The target is a response regulator receiver protein (the sequence shown may be one domain of it).

Target sequence: MEKKLLNILAIGRNAEIMQVMQRLINVPGKWTGTAVLTNEEAIATARKASFDLALLCAGINTEEENILKEALQQIDPAIIVIRHYGGGSGLLENEILAALAPQKA
Starting binder, a 76-residue minibinder: GPLSDARFTEDELREAAEAFLASLRREPPAGESLEAAARRFFDLFGYDFRLAGQPEYQRIHREQLRRFRELVEELQ

This is the structural model for those sequences.
């Protein structure tokens, strides 16, 4: 049985924090991820590749969040956009799993 | 429990400290003390403001910030 790798786009503002995020969202056999630092980079990246999930990381305010959700969903209506609220790798995994476990309806 | 998911592991705190030091080398703080810069970076790295109203989370955050600062000193 082959398991599809989850493709993750993570958007944040601090280069060094997003390098850590880049490592956390690349888990062999499970997640493949790309970390970007600007809305423009996120949109350009989402046009070039398919992503299952977008993570809005620290430093993105509500106005930017709304702009990003709208733009990303216009590119791919199926993309799931969630906010990452910090914490360790356990919280990140729980956030991702919760987003992928739909309303069970 | 839910607050245990908000904890960083020792390796994660060390990784955050390494990232902070790398950030300082790229962009040294202007007019900000090292202590203030470290706190600002750590909060940007992993402060979950949804939990900010919980005294238990505040205790965890203070403990982890203290450990983070120790690791920054060790790695300098």
């Amino acid at each position: 049985m082959e398991k599809k790798l989850l493709n993750i786009l993570a958007i944040g503002r601090n280069a060094e924090i997003m390098q850590v995020m880049q490592r956390l969202i690349n888990v062999p056999g499970k997640w493949t991820g790309t970390a970007v630092l600007t809305n423009e980079e996120a949109i350009a990246t989402a046009r070039k590749a398919s992503f299952d999930l977008a993570l809005l990381c620290a430093g993105i305010n509500t106005e930017e969040e709304n702009i990003l959700k709208e733009a990303l969903q216009q590119i791919d209506p199926a993309i799931i956009v969630i906010r990452h609220y910090g914490g360790g790798s356990g919280l990140l995994e729980n956030e991702i799993l919760a987003a992928l476990a739909p309303q069970k309806a | 429990g839910p607050l245990s998911d908000a904890r960083f592991t020792e390796d994660e705190l060390r990784e955050a400290a390494e990232a902070f030091l790398a950030s300082l080398r790229r962009e040294p703080p202007a007019g900000e003390s090292l202590e203030a810069a470290a706190r600002r970076f750590f909060d940007l790295f992993g402060y979950d403001f949804r939990l900010a109203g919980q005294p238990e989370y505040q205790r965890i955050h203070r403990e982890q910030l203290r450990r983070f600062r120790e690791l920054v000193e060790e790695l300098q």

Every structure and every outcome below was computed, and no measured affinity stands behind any statement about binding.

The first candidate was R7F + L44E, made on the starting design, which was the current lead at that point. R7 sits in the loop before binder helix 1 and made only slight contact with target G88. L44, on helix 2, packed against target I17 and A58. The pair came out behind the lead in the prediction. F7 did settle against target G87 and L91, with its backbone hydrogen-bonded to the backbones of S89 and G90, but E44 kept only I17 and lost A58. A likely reason is that a charged side chain suits that greasy spot poorly, though the two mutations were not separated. The lead did not change.

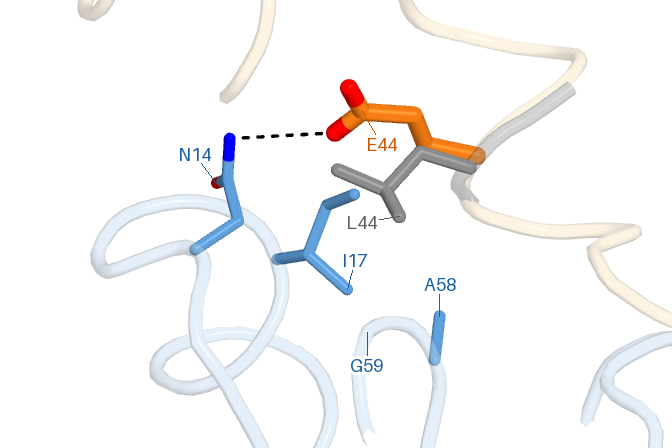
Close-up of L44E near target residues N14, I17, A58 and G59, with the old side chain in gray, the new one in orange and the target in blue. In every panel, a dashed line is a polar contact in that particular model; the discussion ignores those that don't recur across predictions.

R7F + G53D kept the same loop mutation but paired it with a different one. G53 lies in a loop beyond helix 2 and had no steady contact with the target. This candidate was also expected to be a weaker binder than the current lead. F7 rested on target L91, while D53 touched nothing steadily. Two hydrogen bonds elsewhere disappeared, from binder D5 to target N94 and from binder S23 to target E16. Those losses may have contributed, but the contacts don't show which mutation was responsible. The starting design stayed in front.

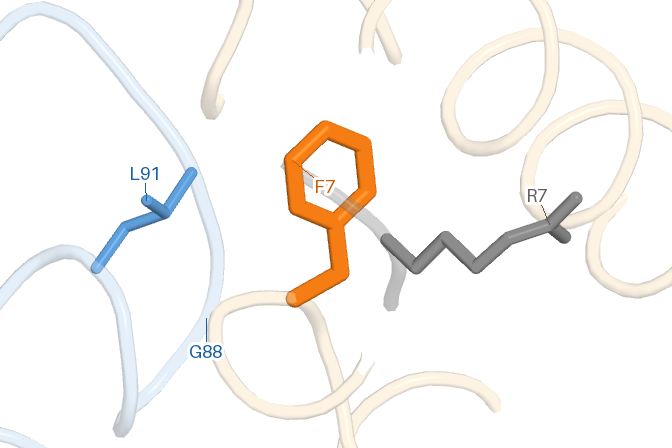
Close-up of R7F beside target residues G88 and L91.

L44V tested position 44 alone. The leucine packed on target I17 and A58, and valine is also hydrophobic but shorter. The prediction put this candidate far behind the current lead, and the model could no longer place V44 at the interface with any confidence. A plausible reading is that the smaller side chain fills the space beside I17 and A58 less well. The size of the drop is still surprising for so mild a change, and an uncertain pose can't explain it fully. L44 was kept.

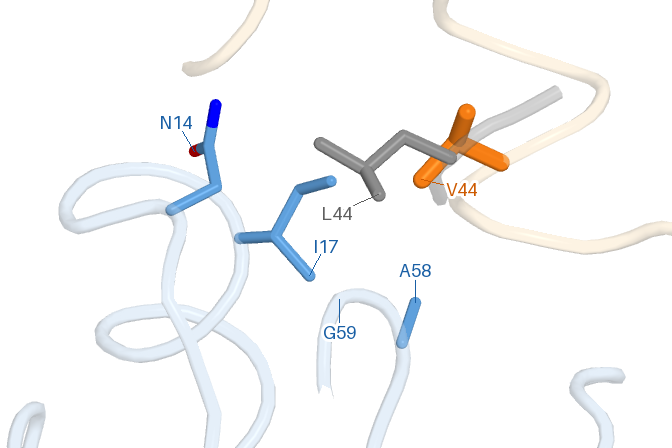
Close-up of L44V near target residues N14, I17, A58 and G59.

F8W + L44E changed the loop before helix 1 and helix 2 together. F8 packed on target G87 and G88, and L44 still held I17 and A58. In the prediction this pair came out behind the current lead. W8 stayed on the two glycines and binder A6 picked up target L91, but E44 again lost A58, and the S23 hydrogen bond to target E16 went too. As before, the likely problem is a charge placed against a hydrophobic patch, although the tryptophan's share can't be read from this pair. Neither mutation was carried forward.

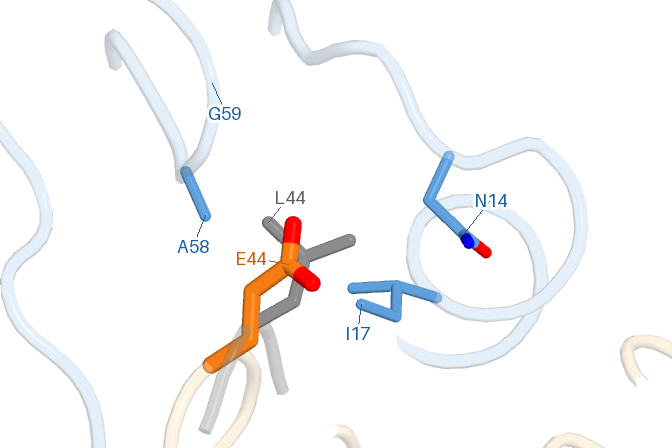
Close-up of L44E, from the candidate that also carried F8W, near target residues N14, I17, A58 and G59.

F8W + F49P left L44 alone. F8 had the same two target glycines, G87 and G88, under it, and F49, in the loop after helix 2, packed on target Y85. This candidate came out ahead and became the current lead, so both mutations were carried forward. W8 still covered G87 and G88, and its side chain now also hydrogen-bonded to the backbone of G87. P49 kept its contact with Y85. The larger aromatic ring, which also has a polar group, may suit this glycine loop, but the gain belongs to the pair. It came despite the loss of the S23 hydrogen bond to E16 and with binder D48 now close to target E95, a like charge.

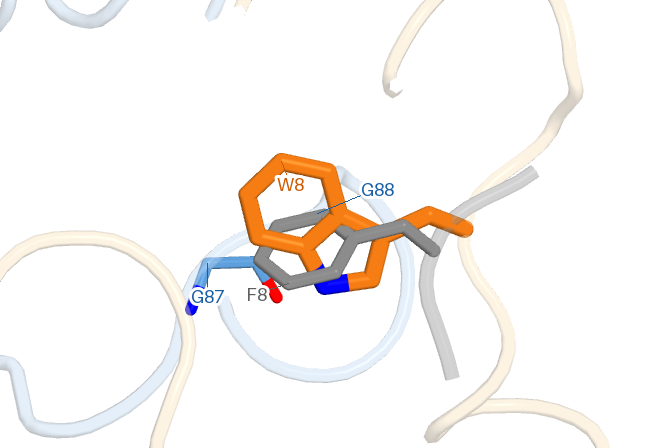
Close-up of F8W over target residues G87 and G88.

F45L was made on that new lead. F45 is on helix 2 and packed on target I17 and V20, two aliphatic side chains. The single mutation was expected to give a stronger binder, and it became the current lead. L45 packed on the same two residues, so the contact list doesn't explain the improvement. One possible reason is that a smaller, flexible aliphatic side chain fits better between I17 and V20 than a flat ring does.

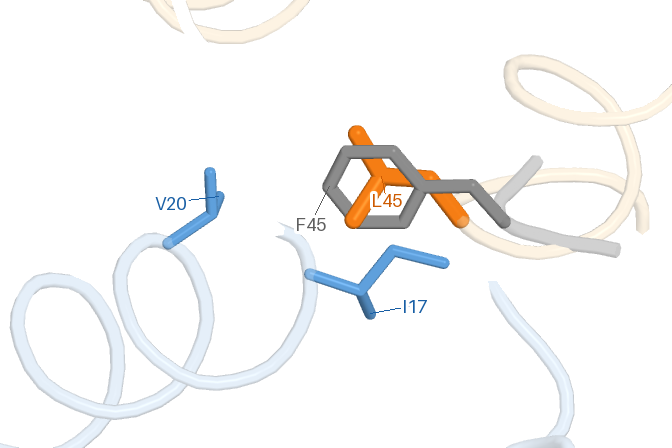
Close-up of F45L against target residues I17 and V20.

A22L + L45K came next. A22, on helix 1, lay near target E16 with little real contact, and L45 was the residue just installed against I17 and V20. The prediction placed this candidate far behind the current lead. Neither new side chain could be positioned with confidence, so there are no reliable new contacts to discuss. Lysine would put a positive charge where the target offers hydrophobic surface, which is a reasonable suspect, but the bulkier L22 may have mattered as well. L45 and A22 both stayed.

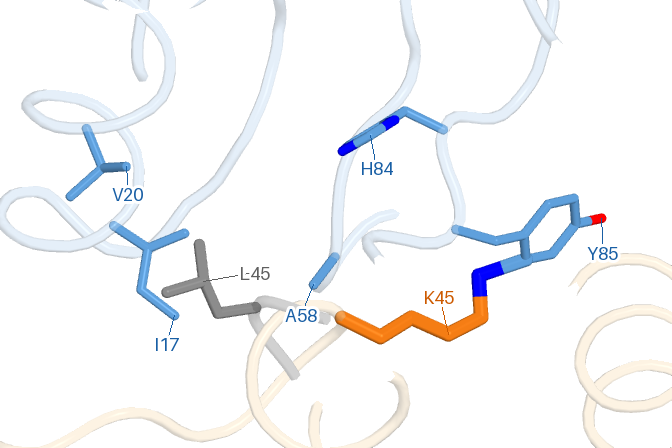
Close-up of L45K with target residues I17, V20, A58, H84 and Y85.

S23E + G46Q touched two separate places. S23, near the end of helix 1, packed on target E16. G46, in the loop just after helix 2, sat lightly against target G86 and G87. This candidate was expected to be a much weaker binder than the lead. Its interface was not confidently modelled at either position. E23 would bring a negative charge toward the negative E16, so repulsion is a sensible inference, but the larger Q46 was changed at the same time and can't be cleared.

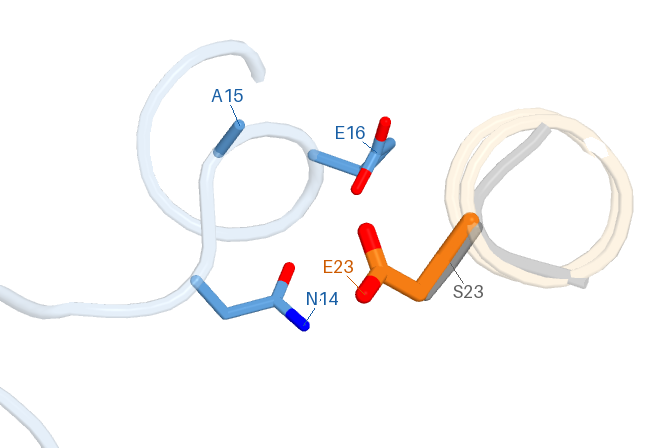
Close-up of S23E, laid onto the earlier design's pose, near target residues N14, A15 and E16.

A6V + A19F enlarged two alanines. A6, in the first loop, packed on target L91, and A19, in the middle of helix 1, packed on target E16. The candidate fell far behind the current lead in the prediction, and the placement of both new residues was uncertain. Phenylalanine is much larger than alanine and offers nothing to pair with a charged glutamate, so crowding at position 19 is possible. A6V was never tried alone, which leaves the blame undivided. Both alanines remained.

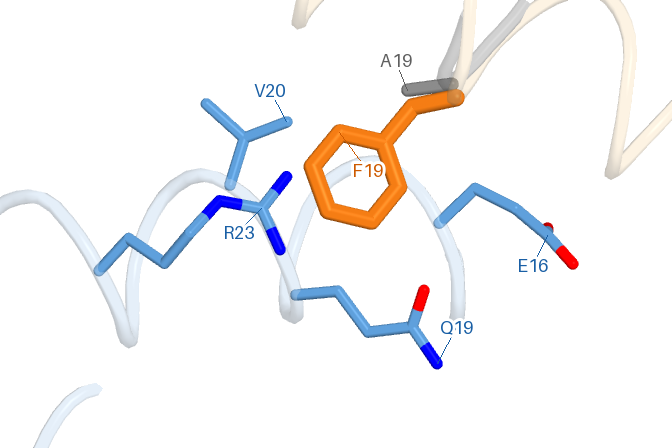
Close-up of A19F, laid onto the earlier design's pose, near target residues E16, Q19, V20 and R23.

E15K + F41Y paired a charge swap with a small polar addition. E15, on helix 1, packed on target V20 and R23 and formed a salt bridge with R23. F41, on helix 2, packed on target I17. The prediction had this candidate well behind the lead, with no trustworthy placement for K15 or Y41. Lysine can't make that salt bridge and would repel R23, which is the simplest explanation. The hydroxyl added near hydrophobic I17 could also have hurt, and this pair doesn't tell them apart.

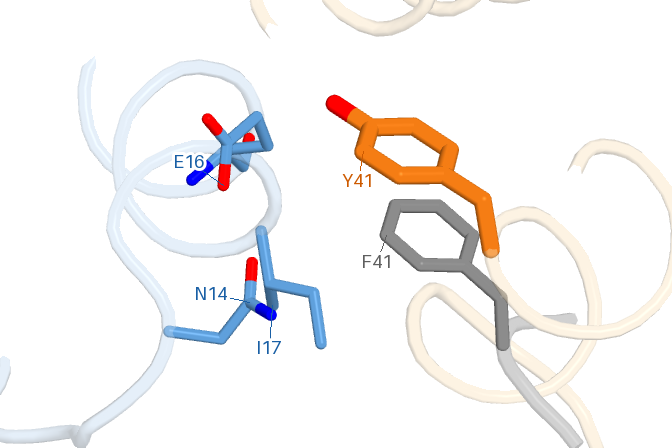
Close-up of F41Y near target residues N14, E16 and I17.

G46L was tried alone, at the loop position that lay lightly on target G86 and G87. It came out behind the current lead. L46 had a backbone-to-backbone hydrogen bond with G87, and W8 gained V20 and a side-chain hydrogen bond to the G87 backbone. Against that, binder E12, on helix 1, lost its packing on target G88 and its side-chain hydrogen bond to the backbone of S89. The added bulk may have shifted the binder slightly, trading one set of contacts for another. Glycine stayed at 46.

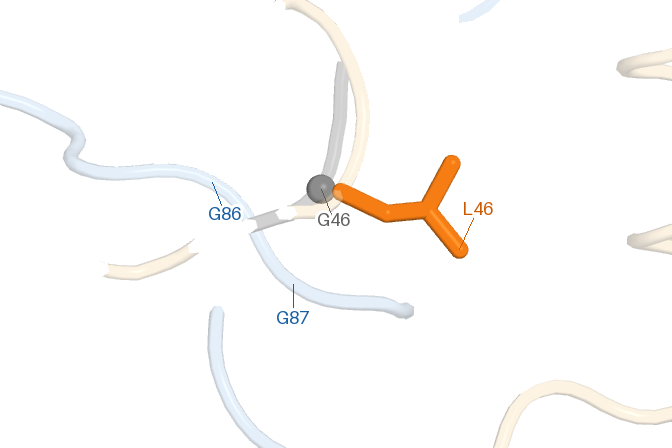
Close-up of G46L near target residues G86 and G87.

P49S + R50L changed two neighbors in the loop after helix 2. P49 packed on target Y85. R50 packed on Y85 too and formed a salt bridge with target E95. The candidate was expected to be a far weaker binder than the lead. S49 had no steady contact left, while L50 stayed on Y85 but had no charge to offer E95. Losing both the proline contact and the salt bridge fits the drop, without showing which cost more. W8 and E12 each gained target L24, evidently not enough to compensate.

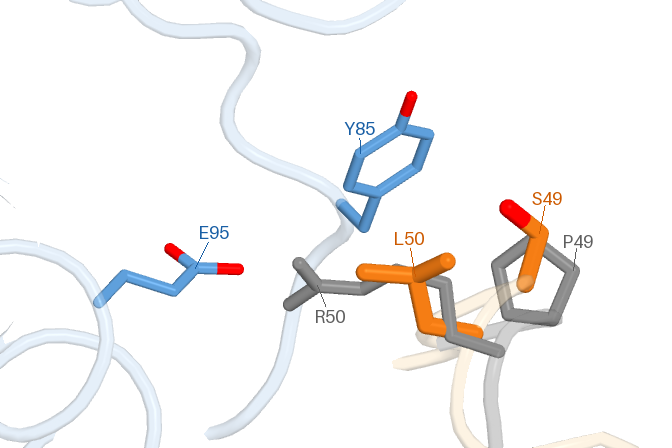
Close-up of P49S and R50L near target residues Y85 and E95.

G46N + R50W returned to both loop positions. G46 still lay lightly on G86 and G87, and R50 still held Y85 and E95. In the prediction this pair ended up far behind the current lead. N46 did make a side-chain hydrogen bond to the G87 backbone, but W50 had no steady contact with the target. Tryptophan can't replace arginine's charge opposite E95, which probably counted against it. The new hydrogen bond at 46 was no rescue, and the separate effect of G46N is unknown.

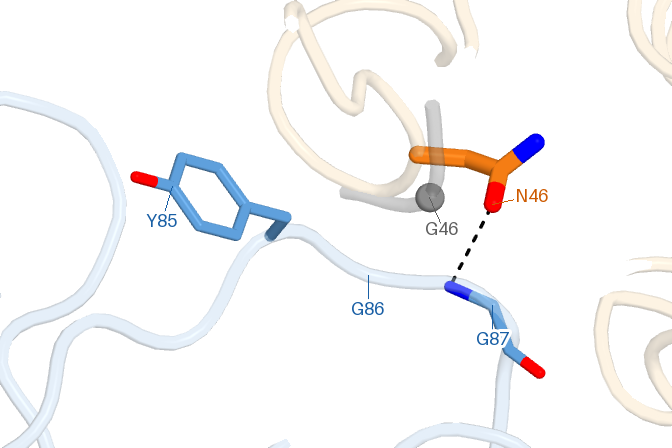
Close-up of G46N near target residues Y85, G86 and G87.

R7F + E15N brought phenylalanine back at position 7. In the current lead, R7 had no steady target contact, while E15 packed on V20 and R23 and held the salt bridge with R23. This candidate came out ahead and became the new lead, so F7 and N15 were both carried forward. F7 packed on target L91, with its backbone hydrogen-bonded to those of S89 and G90. N15 gave up the salt bridge but still packed on R23 and hydrogen-bonded to it. W8 reached V20 and L24, and E12 also reached L24. The added hydrophobic contact may outweigh the lost charge pair, but the credit can't be split.

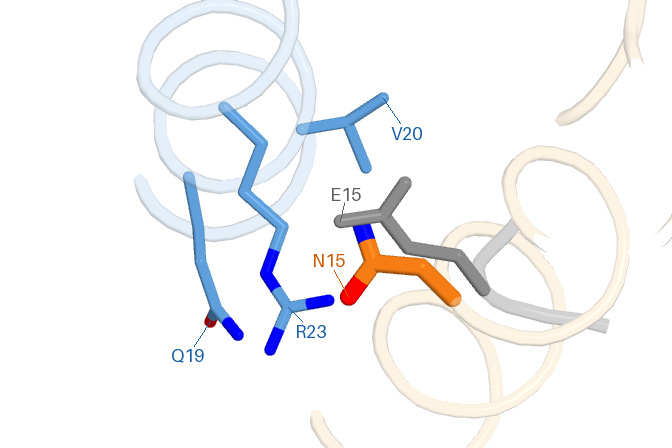
Close-up of E15N near target residues Q19, V20 and R23.

A19P put a proline in the middle of helix 1, where A19 packed on target E16. The candidate came out behind the current lead. P19 still packed on E16, so the direct contact survived, although L44 lost A58 over on helix 2. Proline is a poor fit inside a helix, and some distortion of helix 1 is the likely cause. Alanine stayed.

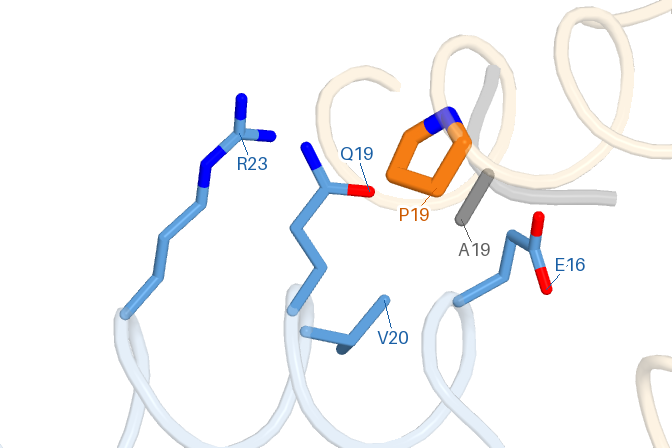
Close-up of A19P near target residues E16, Q19, V20 and R23.

A22S was a small change on helix 1, where A22 had only a glancing contact with target E16. The prediction rated it about level with the current lead, so the lead was kept. S22 had the same glancing contact. With so little added size and nothing new touched, a neutral result makes sense.

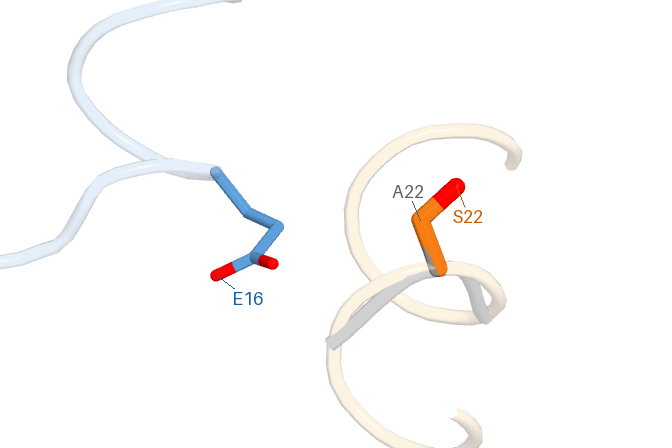
Close-up of A22S near target residue E16.

A19K + G46T put a positive charge near target E16 and a branched side chain in the loop after helix 2. A19 packed on E16, and G46 lay lightly on Y85, G86 and G87. This pair was expected to be a much weaker binder than the lead. K19 did pack on E16, Q19 and V20, and T46 kept light contact with G86 and G87. Meanwhile F7 lost L91 and both backbone hydrogen bonds, to S89 and G90. Losing that anchor probably outweighed the contacts at 19, though which mutation disturbed it isn't clear.

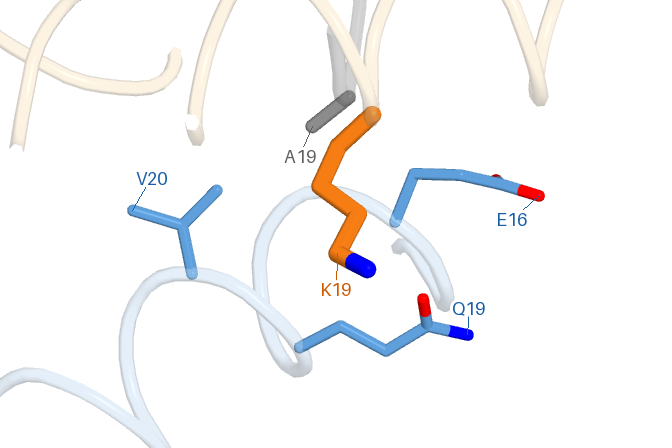
Close-up of A19K near target residues E16, Q19 and V20.

S23D + R26W changed two helix 1 residues that face the same target side chain. S23 packed on E16, and R26 formed a salt bridge with it. The candidate fell far behind the current lead in the prediction, and neither D23 nor W26 could be placed confidently. The likely reason is charge: aspartate adds a negative group near a negative glutamate, and tryptophan removes the positive one. The two effects weren't tested apart.

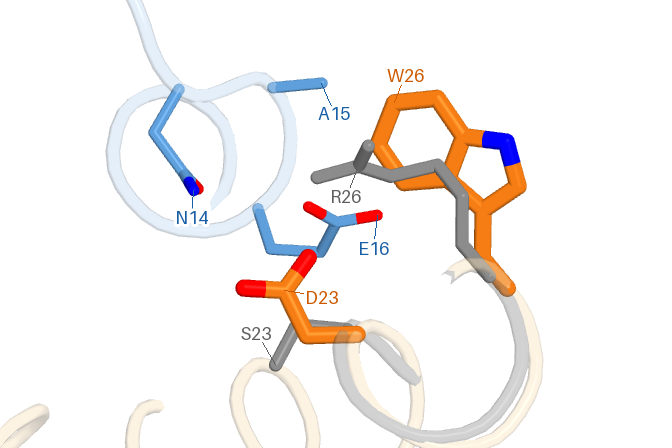
Close-up of S23D and R26W, laid onto the earlier design's pose, near target residues N14, A15 and E16.

That leaves the R7F + E15N candidate as the overall best. It carries R7F, F8W, E15N, F45L and F49P relative to the start, and is predicted to be a far stronger binder than the starting design.

Final design: GPLSDAFWTEDELRNAAEAFLASLRREPPAGESLEAAARRFFDLLGYDPRLAGQPEYQRIHREQLRRFRELVEELQ

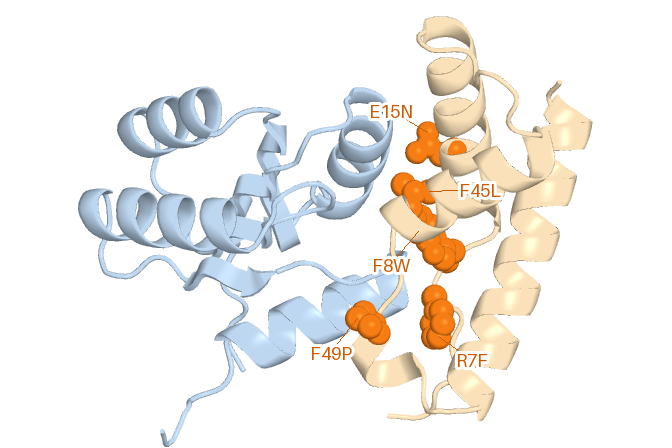
The whole final complex, with the target in pale blue, the binder in pale orange and the side chains that differ from the start as orange spheres.

Taken together, the predictions favor a binder that matches three different surfaces on this target. Around I17, V20 and A58 they want aliphatic side chains from helix 2. Leucine at 44 is the clearest case, since valine alone did far worse and both pairs with glutamate fell behind. Leucine at 45 did better than phenylalanine, and lysine there was part of a much weaker pair. F41 also belongs to this patch, and its one replacement, tyrosine, came in a losing pair.

Along the glycine loop and the helix after it, G87 to L91, the final design uses aromatics at 7 and 8, plus E12 hydrogen-bonding to S89. Both aromatics depended on their partners: each appeared in losing pairs as well as a winning one, so neither is a guaranteed gain. At 46, no replacement for glycine helped, and leucine alone was worse. Proline at 49 is favored only as part of its winning pair, and serine there lost Y85. Keeping arginine at 50 looks sensible, since both pairs that replaced it did far worse, even though the final model shows it packing on Y85 without the salt bridge to E95.

Near the acidic E16, the predictions favor small residues at 19 and 23 and a positive one at 26. Proline at 19 was worse by itself, and the larger residues there lost in pairs. Acidic residues at 23 also lost in pairs. Serine at 22 was neutral. Facing R23, asparagine at 15 worked alongside F7, while lysine appeared in a much weaker pair. The main things to avoid are charge against the I17 patch, negative charge near E16, and bulk at position 46.